Fitting a minibinder to a GNAT family acetyltransferase

The surface that this binder covered lay across several strands, some loops and a helix of a GNAT family acetyltransferase from the Terrabacteria group. It offered a mixture of hydrophobic side chains, charged groups and exposed backbone.

The target sequence: MKLEMREDRAVLIDDEKVVAYCSFVEEKDVWMIEHTVVDEAYQGQGLAKKVFLKVVQEARKQGKKIVPICSYAIHQFEKDESLKDVLKG

The starting minibinder, 64 residues long: QYEYYSYSYYDYYYAYLYARRRYGRAAEEFYRAYFGGRSPEDIPREEFREFIRALFRYLFIENQ

Backbone model:
């Protein structure tokens, strides 16, 4: 599987098929994470976390802050103190 | 153990509750200004999505 950043999301690709993604809307220095999705056939392999953390990594690299909107992202930010450096507000 | 979906109105209502927990009165006052006395249960999913985007723009983008 191949992990890539696109303009508005991190994606995991298996044999040319996107099987997981974490998408956001960018406004100024803020990334609003709206969706974290895993293909039903690929669930149970930790793919949601992989695409989410890729977005976090890229936000850190670019000096962006994150607003979690989707429930997966909200849970991650509420349970993992190490993410506080990229949390907006 | 890793089953994640983006949901309809539950995701946006959950995001509003998160904003209420973290930003308190500001989130509640914005909700009231946007929807008046309407209850979350009576607000269509797409309207709630639009509200959530507006709320976070207000909190973090427009108050610079």
């Amino acid at each position: 599987m191949k992990l890539e950043m696109r303009e508005d999301r991190a994606v995991l690709i298996d044999d040319e098929k996107v099987v997981a993604y974490c998408s956001f809307v960018e406004e100024k220095d803020v990334w609003m994470i709206e969706h974290t999705v895993v293909d039903e056939a690929y669930q149970g392999q930790g793919l949601a976390k992989k695409v989410f953390l890729k977005v976090v990594q890229e936000a850190r690299k670019q000096g962006k802050k994150i607003v979690p909107i989707c429930s997966y992202a909200i849970h991650q930010f509420e349970k993992d103190e190490s993410l506080k450096d990229v949390l907006k507000g | 153990q890793y089953e994640y979906y983006s949901y309809s109105y539950y995701d946006y209502y959950y995001a509003y509750l998160y904003a209420r927990r973290r930003y308190g009165r500001a989130a509640e006052e914005f909700y009231r200004a946007y929807f008046g006395g309407r209850s979350p249960e009576d607000i269509p999913r797409e309207e709630f999505r639009e509200f959530i985007r507006a709320l976070f723009r207000y909190l973090f983008i427009e108050n610079q």

All structures and changes in binding were computed, not measured in a laboratory. The binder met the target with its opening loop and its first and third helices. Each round mutated the working design, meaning the best binder so far, and was compared with it.

Round 1 changed isoleucine 52 to glutamate and isoleucine 61 to valine. Once these were in the sequence, predicted affinity was far lower. In the third helix, Ile52 had rested on target Ile69, and Ile61 on target Lys28 and Val30. The variant could not be placed reliably, but a charge beside hydrophobic Ile69 was a plausible cause.

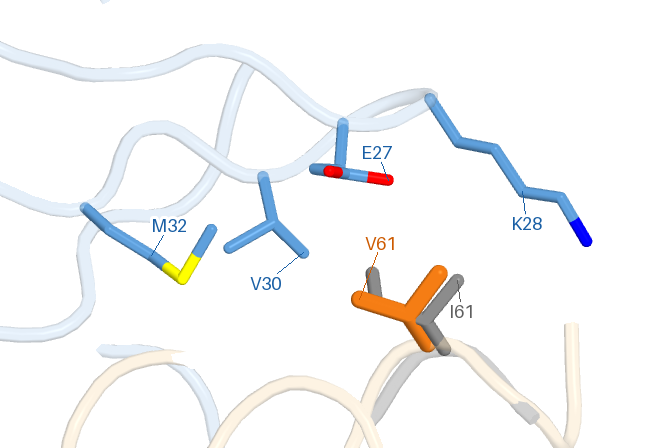
Isoleucine 61 to valine near target Lys28 and Val30, with the old side chain gray, the new one orange and target residues blue. Only one of the repeated predictions is pictured each time, with dashes for its possible hydrogen bonds; the description keeps to bonds found in a majority of the models.

Round 2 changed tyrosine 4 to phenylalanine and serine 6 to threonine. Set against the working design, the variant was predicted to bind about the same, and it was not kept. In the opening loop, Thr6 lost serine's hydrogen bond to target His35, suggesting that bond was dispensable, while position 4 only grazed the target either way.

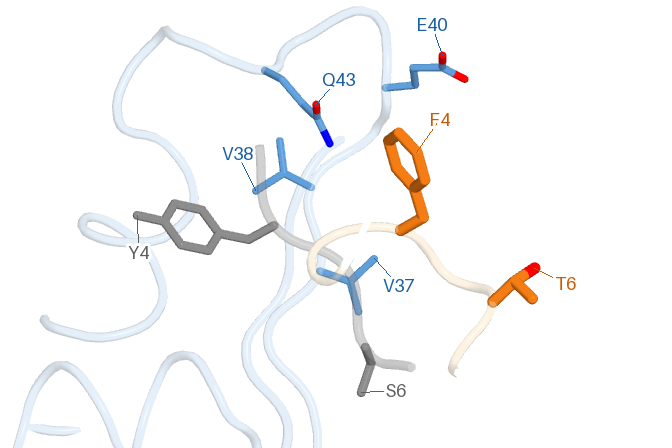
Tyrosine 4 to phenylalanine and serine 6 to threonine near target Val37, Val38 and Gln43, with the old binder overlaid on the new pose.

Round 3 changed aspartate 11 to tryptophan and arginine 22 to asparagine. Our model estimated that this greatly diminished binding. From the first helix, Asp11 had hydrogen-bonded to target Ser71, and Arg22 to the backbone of target Gly89. No trustworthy complex emerged; tryptophan may have been too bulky, or asparagine too short.

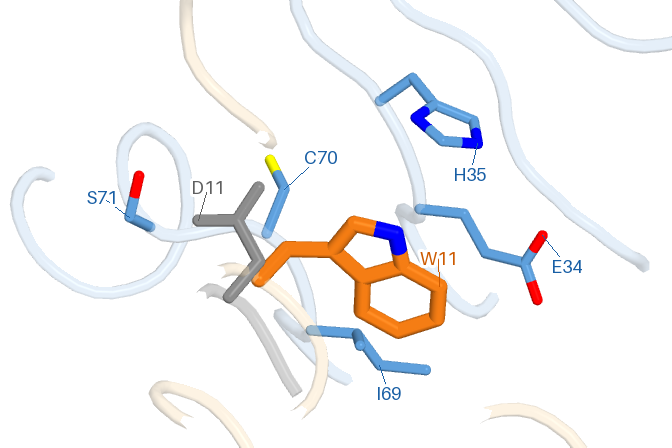
Aspartate 11 to tryptophan near target Ile69, Cys70 and Ser71.

Round 4 changed tyrosine 2 to glutamate and glutamine 64 to asparagine. Engagement with the target was expected to remain steady, and the working design stood. Neither position, at opposite ends of the binder, made more than glancing contact before or after. The binder shifted, and its Ser6 stopped packing against target His35, apparently at little cost.

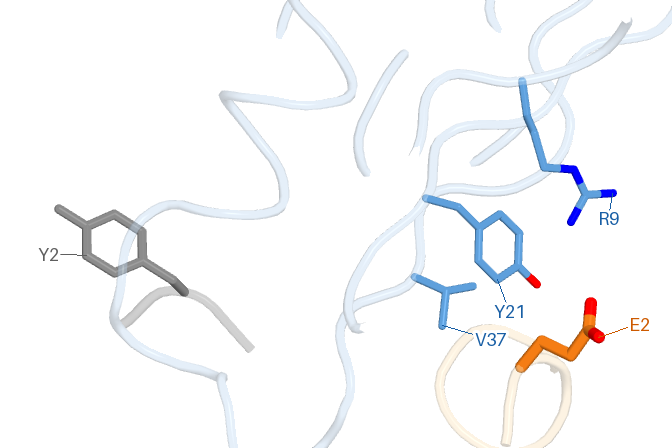
Tyrosine 2 to glutamate near target Tyr21 and Val37, with the old binder overlaid on the new pose.

Round 5 changed tyrosine 5 to histidine and phenylalanine 56 to leucine. In this variant, the modelled interaction was weakened. The binder's Tyr5 had hydrogen-bonded to target Gln43, while Phe56, in the third helix, had covered target Met32, Val67 and Ile69. The new arrangement was uncertain, but leucine may have filled that hydrophobic patch less fully.

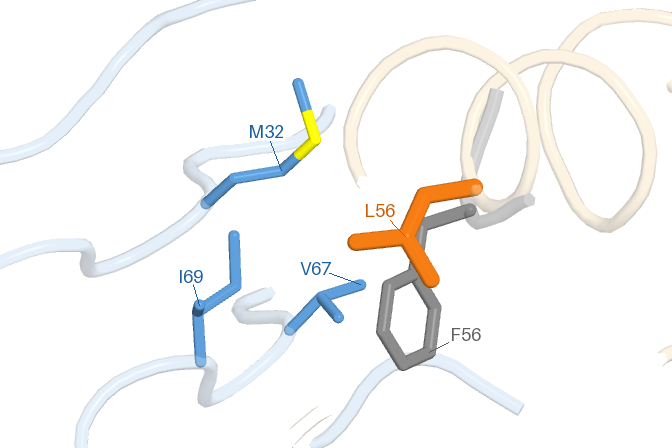
Phenylalanine 56 to leucine near target Met32, Val67 and Ile69.

Round 6 changed glutamate 3 to glutamine, tyrosine 23 to tryptophan, arginine 53 to lysine and phenylalanine 56 to leucine. With these in place, computed affinity was lower. Binder positions 3 and 23 had made little contact, but Arg53 had formed a salt bridge with target Glu34. No dependable pose resulted. Suspicion fell again on the leucine, though it was never tested alone.

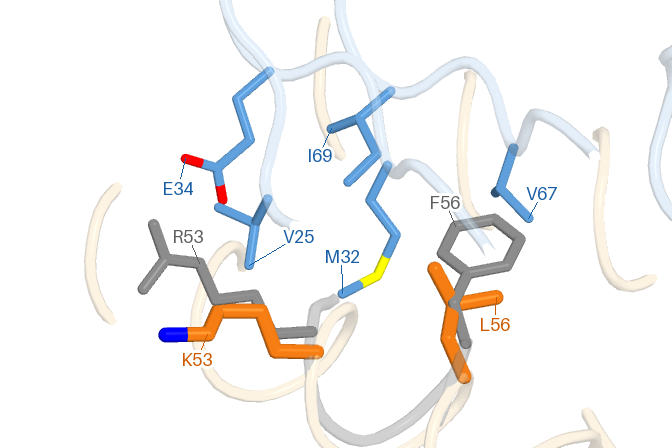
Phenylalanine 56 to leucine and arginine 53 to lysine near target Met32, Glu34, Val67 and Ile69.

Round 7 changed tyrosine 5 to phenylalanine and serine 6 to glutamate. So, the variant versus the working design: predicted binding was about equal, and nothing was carried forward. The binder's Phe5, lacking a hydroxyl, leaned on target Gln43 instead of hydrogen-bonding to it. Its Glu6 kept the bond to target His35 and also reached target Val37. This stretch of loop seemed tolerant.

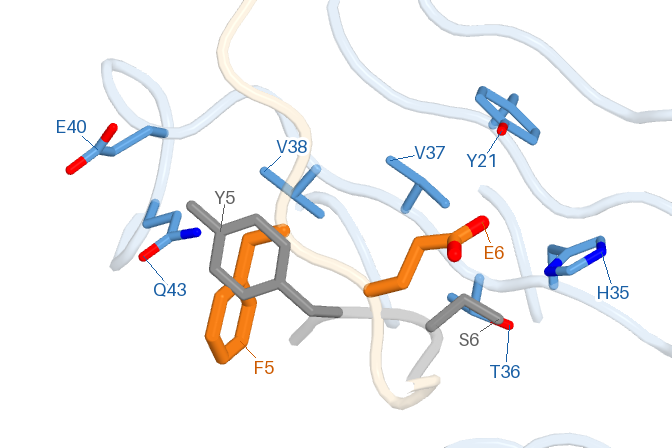
Serine 6 to glutamate and tyrosine 5 to phenylalanine near target His35, Val37 and Gln43.

Round 8 changed alanine 15 to methionine and isoleucine 61 to tryptophan. By our model's estimate, the pair reduced binding. The binder's Ala15 had sat against target Ile69, and its Ile61 against target Lys28 and Val30. Both replacements were larger, so crowding was possible, though the pose was too uncertain to show it.

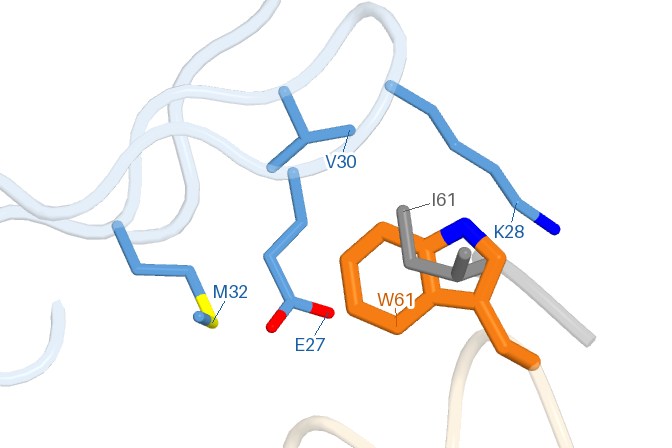
Isoleucine 61 to tryptophan near target Glu27, Lys28 and Val30.

Round 9 changed arginine 21 to tyrosine, arginine 53 to glutamine, phenylalanine 60 to isoleucine and glutamine 64 to isoleucine. The variant's predicted engagement faded. The arginines had paired with target Glu78 and Glu34, and binder Phe60 had lain against target Val67, Lys88 and Gly89. Losing the charges or the ring could have mattered, but no reliable structure distinguished them.

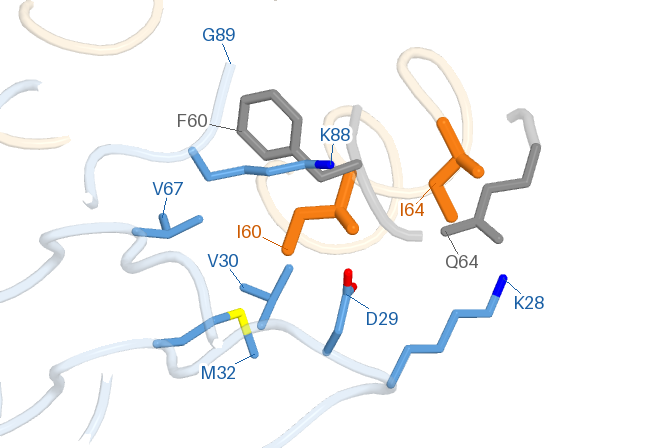
Phenylalanine 60 to isoleucine and glutamine 64 to isoleucine near target Lys28, Val67 and Lys88.

Round 10 changed glutamate 3 to phenylalanine and arginine 57 to lysine. The computed interaction was essentially preserved, and the variant was set aside. In the third helix, Lys57 reproduced arginine's packing and salt bridge with target Glu27, suggesting that either positive side chain served. The binder's Phe3 merely brushed target Val38 and Glu40.

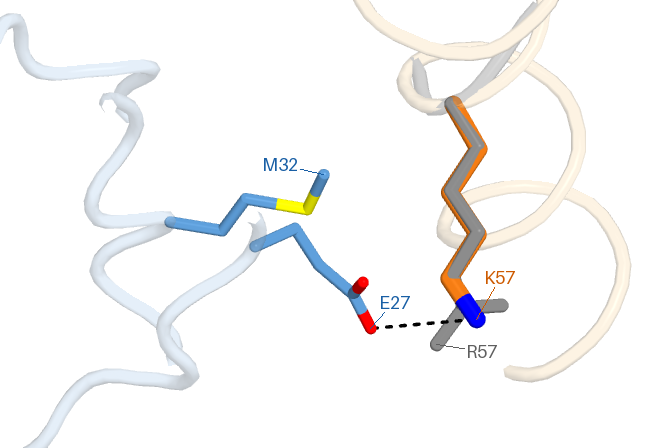
Arginine 57 to lysine near target Glu27 and Met32.

Round 11 changed tyrosine 14 to lysine and arginine 22 to glutamine. Once both were in, expected affinity was lower. In the first helix, Tyr14 had rested on target Ser71 and Ile74, and Arg22 had reached the target's terminal backbone. Either loss might have been responsible, and the new contacts could not be resolved.

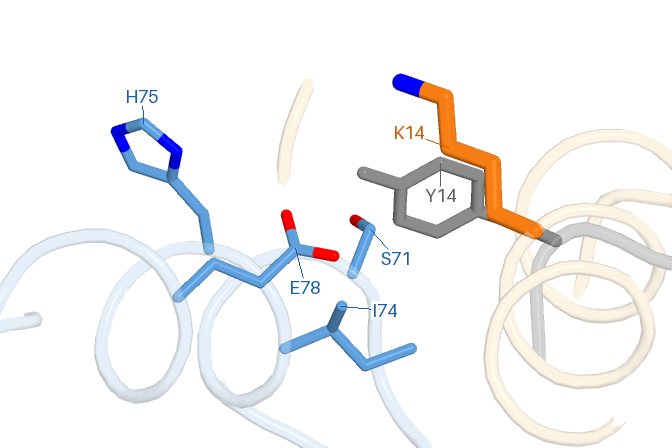
Tyrosine 14 to lysine near target Ser71, Ile74 and Glu78.

Round 12 changed glutamate 3 to tyrosine, tyrosine 4 to histidine, aspartate 11 to glutamine and glutamine 64 to glutamate. Against the working design, still the starting sequence, this variant was predicted to bind tighter, and it took over. The binder's longer Gln11 traded a hydrogen bond with target Ser71 for one with the backbone of target Glu34, and packed against target Cys70. Binder Tyr3 met target Gln43 and binder Tyr5 met target Tyr72, while positions 4 and 64 held no lasting contact. Some packing was lost at binder Tyr14 and Arg57, and no single mutation could claim the gain.

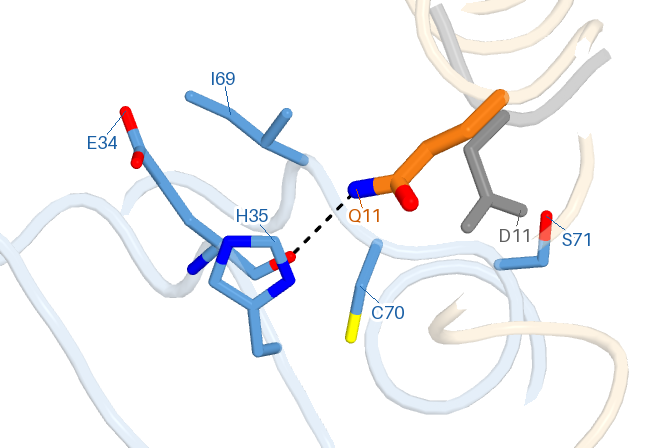
Aspartate 11 to glutamine near target Glu34, Cys70 and Ser71.

Round 13 changed tyrosine 12 to glutamine and arginine 21 to lysine. Our model estimated a steep drop in binding. In the first helix, Tyr12 had covered target Ile69, and Arg21 had paired with target Glu78. Since lysine kept the charge, the lost ring seemed the likelier cause, although there was no credible pose to check.

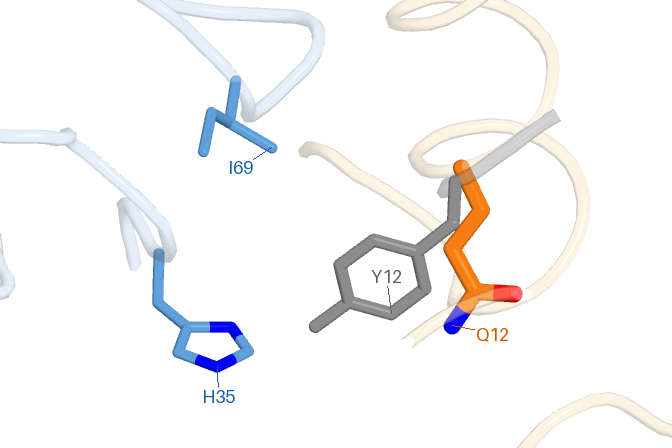
Tyrosine 12 to glutamine near target His35 and Ile69.

Round 14 changed glutamine 11 to glutamate and arginine 53 to tyrosine. Modelled engagement intensified, and both mutations entered the working design. The binder's Tyr53 replaced the salt bridge to target Glu34 with a hydrogen bond and spread over target Val25, Met32 and Ile69. A ring tipped with a hydroxyl plausibly suited this border between greasy and charged surface. Binder Glu11 lost the backbone bond but stayed on target Cys70. Elsewhere in the binder, Tyr12 bonded to target Glu34 and Tyr14 regained its packing, so the credit could not be assigned.

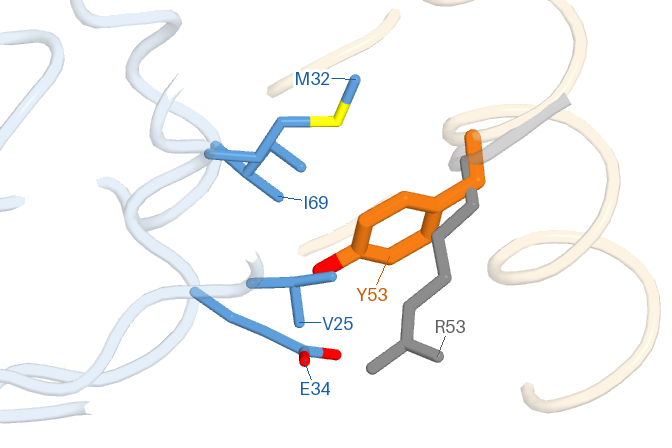
Arginine 53 to tyrosine near target Val25, Met32, Glu34 and Ile69.

Round 15 changed tyrosine 3 to tryptophan, glutamate 11 to aspartate, tyrosine 12 to phenylalanine and arginine 57 to glutamate. Here the predicted interaction was greatly weakened. The binder's Glu57 faced target Glu27, probably turning attraction into repulsion. Its shorter Asp11 only skimmed target Cys70, and its Phe12 lacked the hydroxyl that had bonded to target Glu34. New packing by binder Trp3 on target Val18, Tyr21 and Val37 evidently did not compensate.

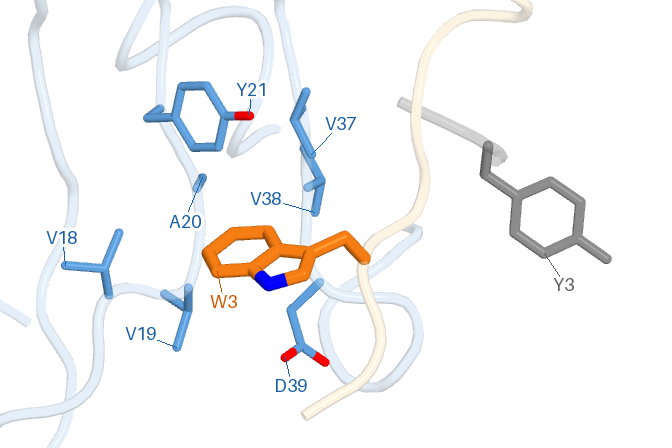
Tyrosine 3 to tryptophan near target Val18, Tyr21 and Val37, with the old binder overlaid on the new pose.

Round 16 changed histidine 4 to tyrosine and arginine 22 to glutamine. With these in the sequence, computed affinity was far lower. Binder Tyr4 settled on target Val37, but binder Gln22 lost arginine's bond to the backbone of target Gly89, and binder Phe60 lost its packing there too. Every variant that shortened position 22 had fared worse, hinting that arginine's reach mattered.

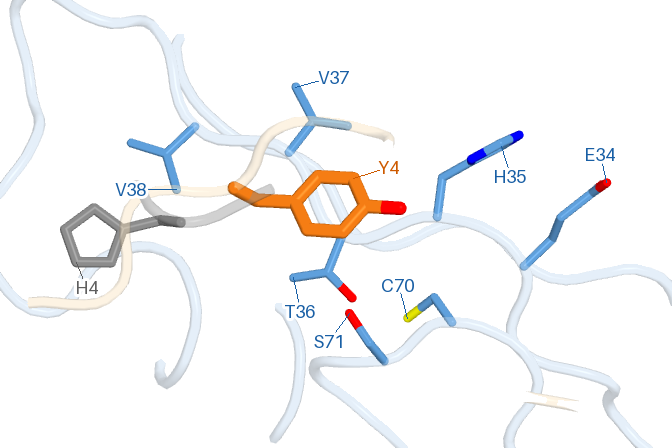
Histidine 4 to tyrosine near target Thr36, Val37 and Val38.

Round 17 changed tyrosine 7 to lysine and tyrosine 53 to glutamine. Beside the working design, the variant was expected to bind much more weakly. Binder position 7 had no stable contact in either form. The binder's Gln53 still hydrogen-bonded to target Glu34, but the ring's packing vanished, as did binder Tyr12's bond to that glutamate. A hydrogen bond alone seemed insufficient at 53.

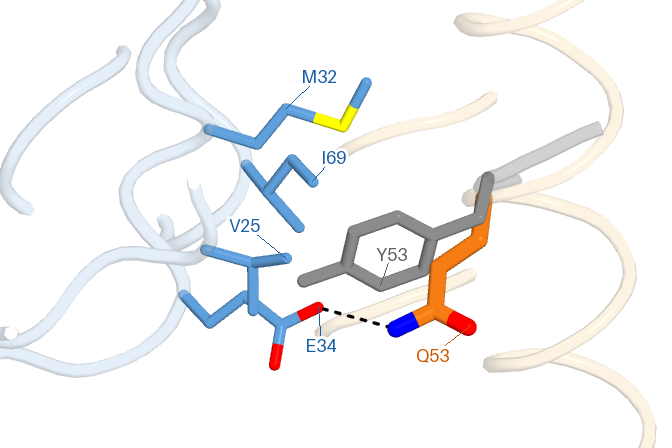
Tyrosine 53 to glutamine near target Val25, Met32, Glu34 and Ile69.

Round 18 changed tyrosine 23 to arginine and isoleucine 61 to valine. Our model estimated that the pair boosted binding, and both were kept. In the first helix, Arg23 bonded to the backbone of target Gly89, whereas tyrosine had bonded to that of target Lys88. Binder Val61 stayed on target Lys28 and Val30 and added target Glu27. Farther off, binder Glu11 gained hydrogen bonds to target Ser71, while binder Tyr12 and Arg49 lost contacts. The two mutations were not separated, but valine's acceptability here pointed to glutamate 52 as the trouble in round 1.

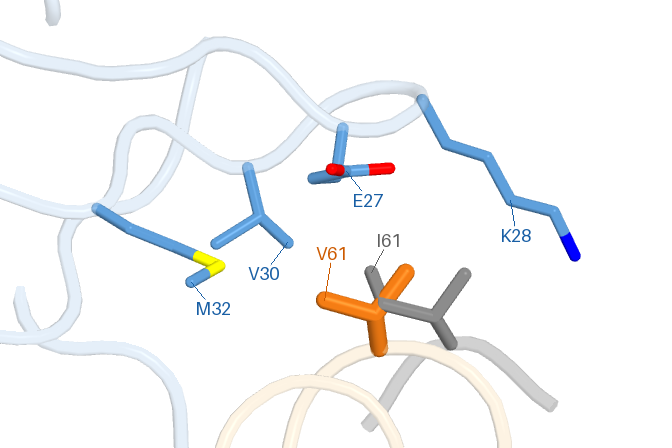
Isoleucine 61 to valine near target Glu27, Lys28 and Val30.

Round 19 changed tyrosine 18 to phenylalanine and phenylalanine 60 to glutamate. In this variant, the modelled interaction was severely weakened. The binder's Tyr18 had lain across target Pro68, Ile74 and Glu78, and its Phe60 against target Val67. No convincing pose remained, but putting a charge on a hydrophobic surface seemed more disruptive than removing a hydroxyl.

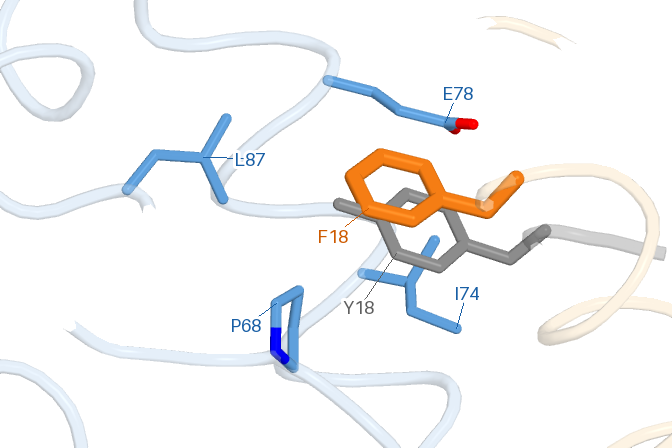
Tyrosine 18 to phenylalanine near target Pro68, Ile74 and Glu78.

The best design overall came from round 18 and was predicted to bind far better than the start, with a confidently modelled interface. It carried Tyr3, His4, Glu11, Arg23, Tyr53, Val61 and Glu64 as its new residues.

Its sequence: QYYHYSYSYYEYYYAYLYARRRRGRAAEEFYRAYFGGRSPEDIPREEFREFIYALFRYLFVENE

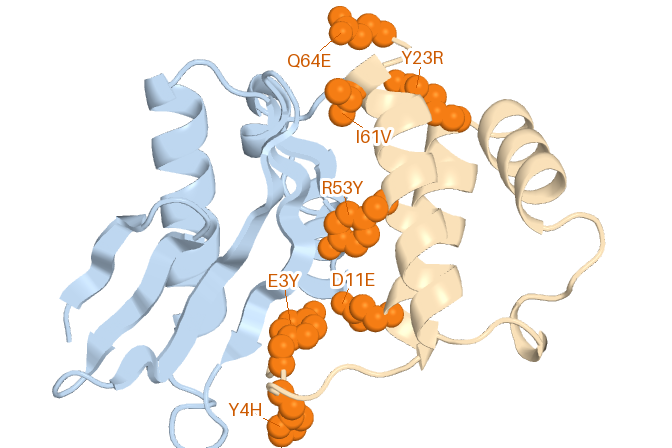
The whole final complex, with the target pale blue, the binder pale orange and side chains that differ from the start as orange spheres.

What this target wanted had to be inferred from mutations made in groups. The predictions favored hydrophobic cover for target Met32, Val67 and Ile69, with binder tyrosine at 53, phenylalanines at 56 and 60, and a small alanine at 15. They also favored binder tyrosines at 14 and 18 against the target's helix, and a modest aliphatic side chain at 61. Around that core, they favored binder glutamate or glutamine at 11 near target Cys70, arginines at 22 and 23 reaching the target's terminal backbone, and positive charges at 21 and 57 facing target Glu78 and Glu27.

The binder's ends appeared more forgiving. The predictions disfavored variants with glutamate at binder positions 52, 57 or 60, bulky replacements at 11, 15 or 61, a shorter side chain at 22, or a lost aromatic ring at 12, 14, 53, 56 or 60.